# Tuning a nanobody against a DUF503 protein

A lone aspartate interrupts a run of leucine, valine and alanine on one strand of our target, a DUF503 domain-containing protein. That strand and a neighboring helix formed the core of the site for a 116-residue nanobody.

Target sequence: MPFSRIDNLPEGTLDADVWVAVVSLHLPEAQSLKGRRALVHPIVERAAKAGFAAADLSKGDRWQRAELAFAAVGRPGSGLKDRLSLFVDDLSRDPRLALLDVALEER

Starting nanobody: QVQLQESGGGLVQAGGSLRLSCAASGNIPLGMHLGWYRQAPGKEREFVAGIRGSSTKYADSVKGRFTISRDNAKNTVYLQMNSLKPEDTAVYYCAAIDIAELETYWGQGTQVTVSS

All structures and binding effects here came from computer modeling, and none was measured. Each step made replacements in the best nanobody so far, called the parent. Numbering runs sequentially along each chain, without an antibody scheme.

## 1. Ile97 to Ala and Leu102 to Tyr

Our calculations indicated that Ile97 to Ala with Leu102 to Tyr strongly disfavored complex formation. In the binder's CDR3 loop, Ile97 had rested on target Leu99, Leu100 and Val102, while Leu102 nestled between the target's helix and strands. The variant could not be placed reliably. Lost packing, a buried hydroxyl or both may have been responsible.

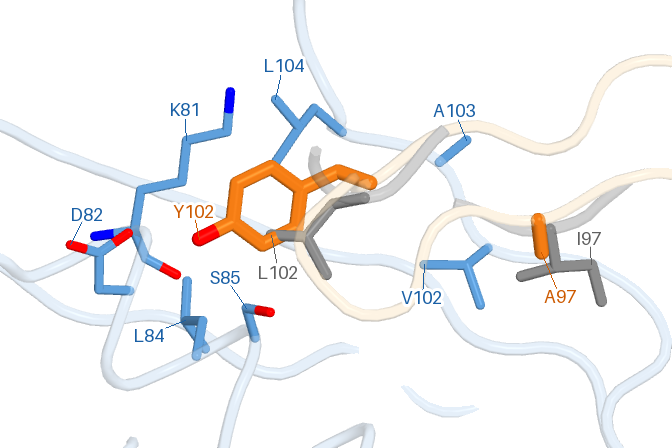
Leu102 to Tyr and Ile97 to Ala on the parent's pose, with old side chains gray, new ones orange, and target residues including Leu84, Ser85 and Val102 blue. These views use one predicted model apiece and draw its polar contacts as dashes; the text goes by what most predictions agree on, which may be fewer bonds.

## 2. Lys57 to Arg

Against the parent, Lys57 to Arg was predicted to make a poorer binder. This CDR2 lysine had hydrogen-bonded to the backbone of target Asp94 and Leu97. Arginine kept the charge but gave no dependable pose, suggesting that its broad, flat tip fitted less well than lysine's compact amine.

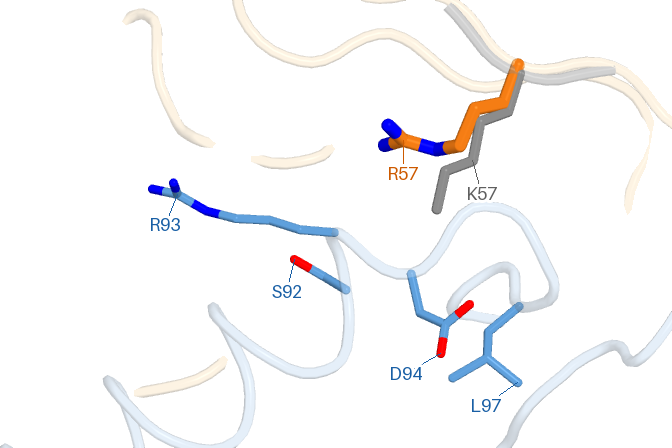
Lys57 to Arg on the parent's pose, near target Asp94 and Leu97.

## 3. His33 to Met and Glu101 to Asp

Modeling suggested that His33 to Met with Glu101 to Asp loosened binding. His33 in CDR1 had only grazed target Ser92, while Glu101 in CDR3 formed a salt bridge with target Lys81. A shorter acid might struggle to reach that lysine, but the pose was uncertain and neither replacement was tested alone.

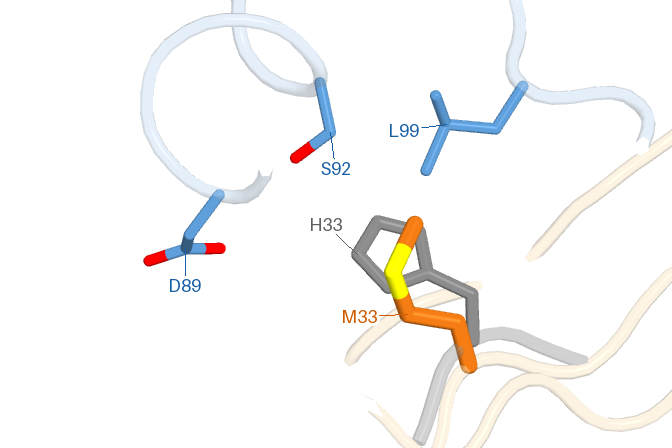
His33 to Met on the parent's pose, near target Asp89, Ser92 and Leu99.

## 4. Thr104 to Glu

Here was the deal with Thr104 to Glu: predicted binding was far worse. The CDR3 threonine had hydrogen-bonded to target Asp101, that lone aspartate, and to the backbone of target Val102. No convincing pose emerged, plausibly because glutamate brought negative charge up against another acid.

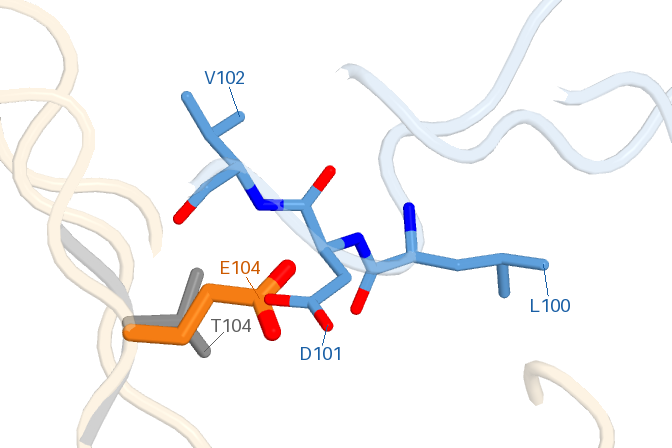
Thr104 to Glu on the parent's pose, beside target Asp101 and Val102.

## 5. Leu102 to Glu and Glu103 to Arg

The complex carrying Leu102 to Glu and Glu103 to Arg was computed to be much less tight than the parent's. Binder Glu103 had merely brushed target Val102, whereas binder Leu102 lay among target Ala21, Leu84, Val88 and Leu104. Burying a charge there seems the likelier problem, though the paired replacements and an unresolved pose left that unproven.

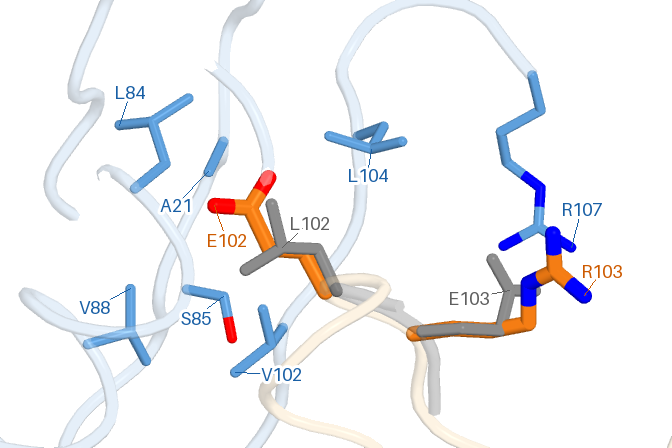
Leu102 to Glu and Glu103 to Arg on the parent's pose, with target Leu84, Val88, Leu104 and Arg107.

## 6. Ile97 to Phe and Glu103 to Gln

With Ile97 to Phe and Glu103 to Gln in place, the model engaged the target better, and this variant became the parent. Binder Phe97 lay against target Leu99 and Leu100, while Gln103 stayed peripheral. Nearby, binder Tyr37 gained packing against target Leu99, and binder Phe47 traded contact with target Leu100 for a backbone hydrogen bond to target His26. The larger ring may have covered the hydrophobic strand better, but this step alone could not assign credit.

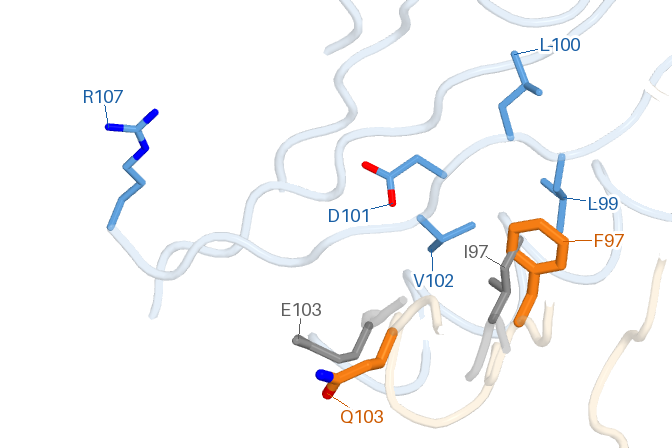
Ile97 to Phe and Glu103 to Gln, with target Leu99, Leu100 and Val102.

## 7. Arg52 to Gln

The calculations showed Arg52 to Gln favoring complex formation, so it was carried forward. The CDR2 arginine had formed a salt bridge with target Asp89 but sat close to the positive target Arg93. Glutamine hydrogen-bonded to that same aspartate, presumably without the repulsion. Binder His33 also gained a hydrogen bond to target Ser92.

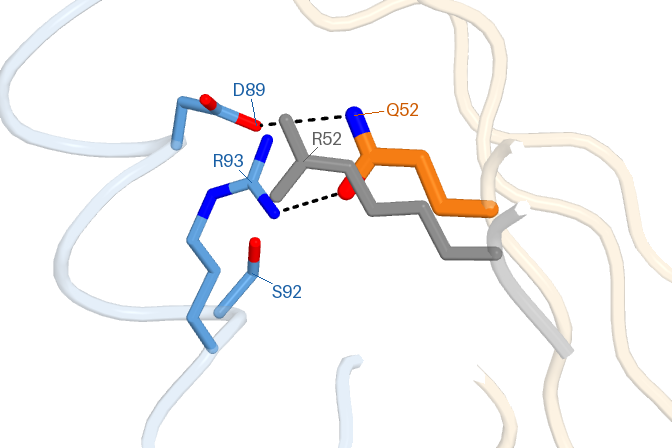
Arg52 to Gln, beside target Asp89, Ser92 and Arg93.

## 8. Thr104 to Asp

Thr104 to Asp was predicted to leave a far poorer binder than the parent. Threonine had both touched and hydrogen-bonded to target Asp101, and the variant had no trustworthy pose. Since short and long acids both fared badly, charge repulsion or loss of the hydroxyl seems a better explanation than length.

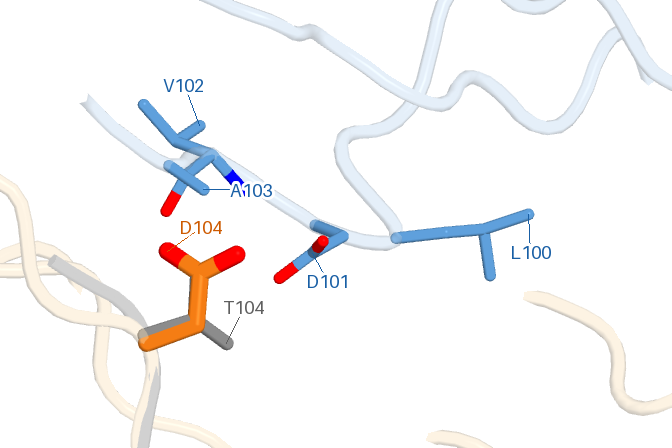
Thr104 to Asp on the parent's pose, beside target Asp101 and Val102.

## 9. Phe97 to Ala

The model suggested that Phe97 to Ala greatly loosened binding. In this parent, the ring covered target Leu99, Leu100 and Val102. The variant's placement was uncertain, but a methyl group would probably leave much of that patch bare.

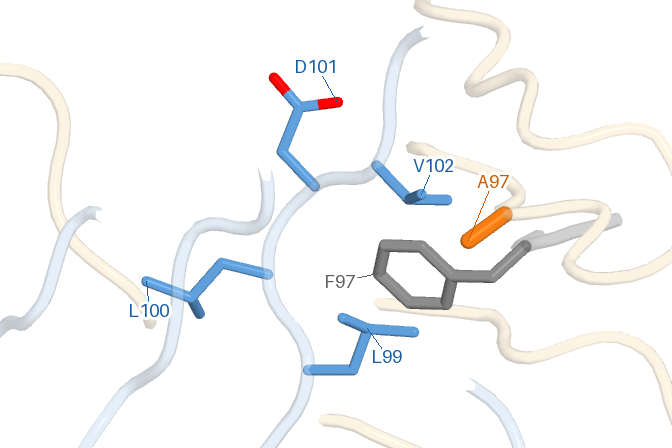
Phe97 to Ala, with target Leu99, Leu100 and Val102.

## 10. Ile99 to Asp

For Ile99 to Asp, the computed verdict was much worse binding. This CDR3 isoleucine had leaned on target Ser85, Val88, Asp89 and Val102. Aspartate gave no reliable pose, probably because it removed nonpolar surface and added an acid near target Asp89.

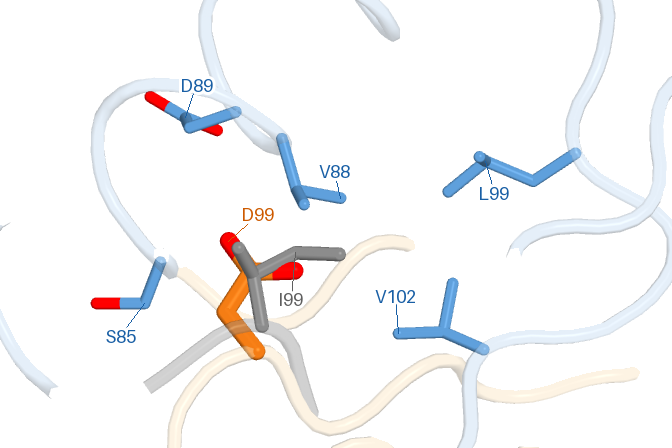
Ile99 to Asp on the parent's pose, near target Val88 and Asp89.

## 11. Phe97 to Ile

The complex with Phe97 reverted to Ile was predicted to hold less tightly than the parent's. Isoleucine reached target Leu99 and Val102 but missed Leu100. Binder Tyr37 lost its packing against target Leu99, and binder His33 lost its hydrogen bonds to target Asp89 and Ser92. Because binder Gln103 stayed, this step isolated a benefit from the ring.

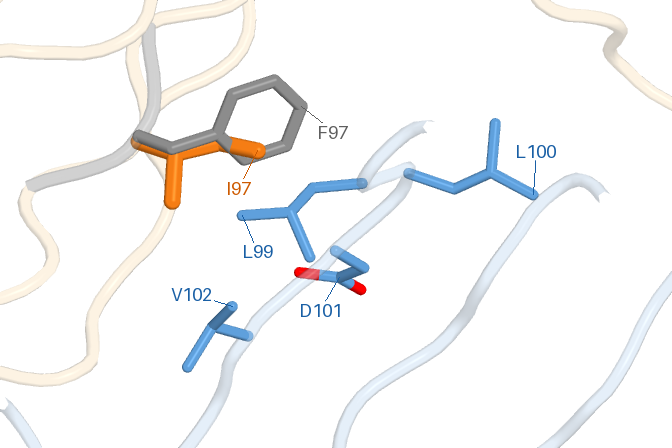
Phe97 to Ile, with target Leu99, Leu100 and Val102.

## 12. Ile99 to Glu

With Ile99 to Glu, predicted engagement of the target was far worse, and no clear pose emerged. The longer acid apparently did not replace isoleucine's packing against target Val88 and Val102 either, and it too would sit near target Asp89.

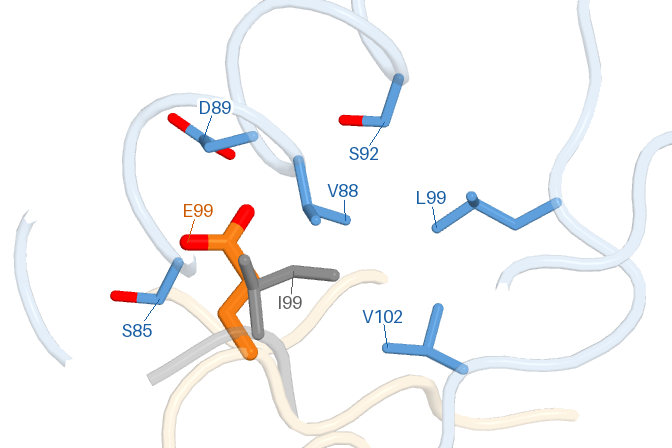
Ile99 to Glu on the parent's pose, near target Val88, Asp89 and Val102.

## 13. Lys57 to Trp

Our calculations indicated that Lys57 to Trp heavily disfavored the complex. Lysine had been donating hydrogen bonds to the backbone of target Ser92, Asp94 and Leu97. The variant could not be positioned with confidence. As with arginine, a bulkier group probably could not reproduce that arrangement.

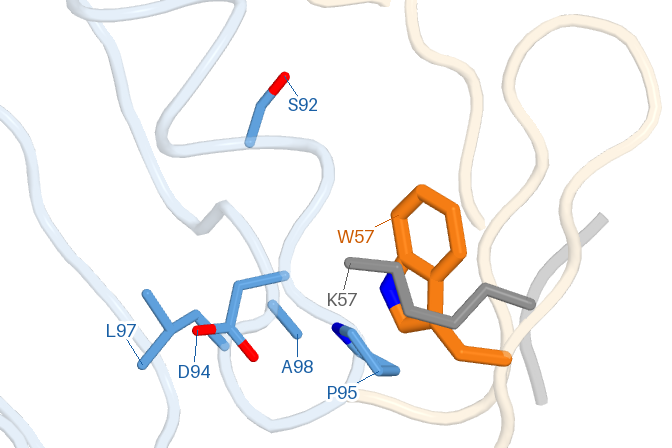
Lys57 to Trp on the parent's pose, near target Ser92, Asp94 and Leu97.

## 14. Leu30 to Asp

Against the parent, Leu30 to Asp was predicted to leave binding essentially unchanged, and it was not kept. Neither side chain at this CDR1 position made lasting contact with the target, which likely explains the tolerance.

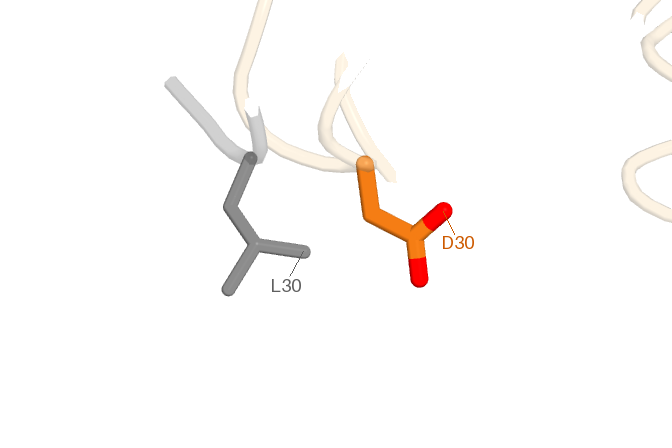
Leu30 to Asp, with no target residue close enough to draw.

## 15. Gln103 to Phe

The modeled complex suggested that Gln103 to Phe sharply loosened binding. Both residues only skimmed target Val102. Binder Trp106 lost its packing against target Leu100, but the contacts did not really explain so large a drop.

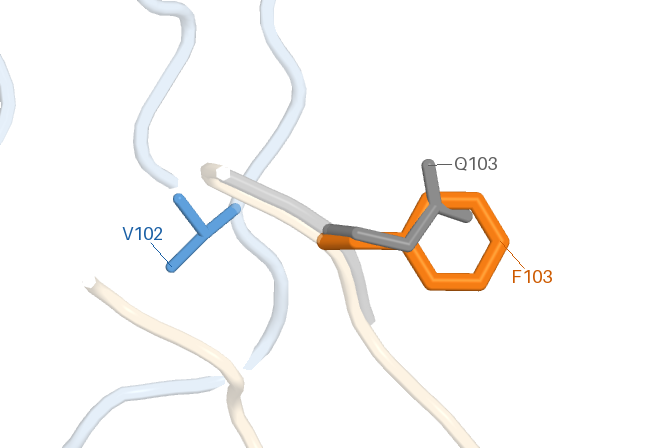
Gln103 to Phe, beside target Val102.

## 16. Leu102 to Phe

The story with Leu102 to Phe was better predicted binding, making it the new parent. Leucine had touched target Val88 and Leu104, with a backbone hydrogen bond to the latter. Phenylalanine gave up that bond and the valine contact but spread across target Ala21, Lys81, Leu84, Ser85, Val102, Ala103 and Leu104. It seemingly filled the space between helix and strands more completely.

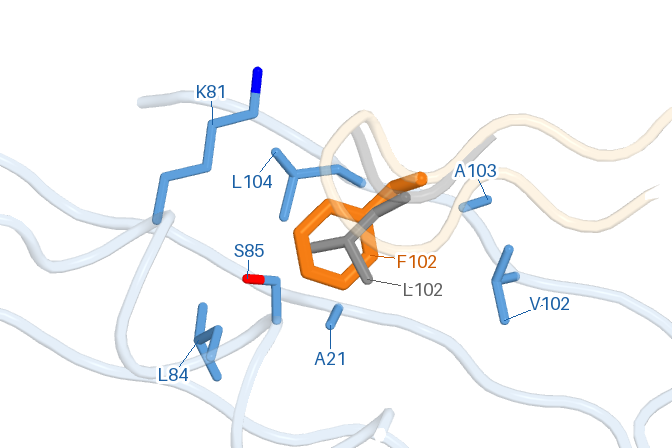
Leu102 to Phe, among target Ala21, Lys81, Leu84 and Leu104.

## 17. His33 to Ile and Gly53 to Glu

The complex with His33 to Ile and Gly53 to Glu was computed to be about as tight as the parent's, and neither replacement was kept. Isoleucine lost histidine's hydrogen bonds to target Asp89 and Ser92. Glutamate in CDR2 added a salt bridge to target Arg93, where glycine had made no stable contact. The loss and gain may have canceled.

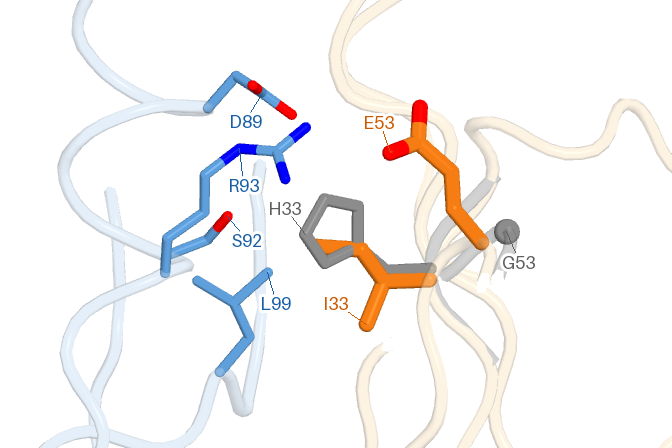
His33 to Ile and Gly53 to Glu, with target Asp89, Ser92 and Arg93.

## What this target wants

The best design combined Arg52 to Gln, Ile97 to Phe, Leu102 to Phe and Glu103 to Gln. Its interface was modeled with confidence, and its predicted binding was far better than the starting nanobody's.

Final nanobody: QVQLQESGGGLVQAGGSLRLSCAASGNIPLGMHLGWYRQAPGKEREFVAGIQGSSTKYADSVKGRFTISRDNAKNTVYLQMNSLKPEDTAVYYCAAFDIAEFQTYWGQGTQVTVSS

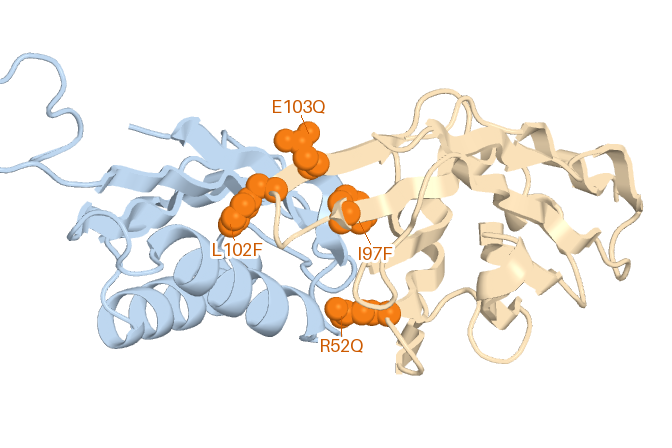
The final complex, with the target pale blue, the binder pale orange and side chains that differ from the start as orange spheres.

The predictions favored a hydrophobic CDR3 core: Phe97 over the target's strand leucines, Ile99 against its helix, and Phe102 between helix and strands. Framework residues Tyr37, Phe47 and Trp106 added packing, though they were never varied.

Around that core, they favored well-fitted polar groups on the binder: Thr104 beside target Asp101, Lys57 against the target backbone, and neutral Gln52 between target Asp89 and Arg93. Binder His33 and Glu101 also made polar contacts, but neither was tested alone.

The predictions argued against acids at binder positions 99 and 104, and probably 102, as well as smaller side chains at 97, bulkier ones at 57 and phenylalanine at 103.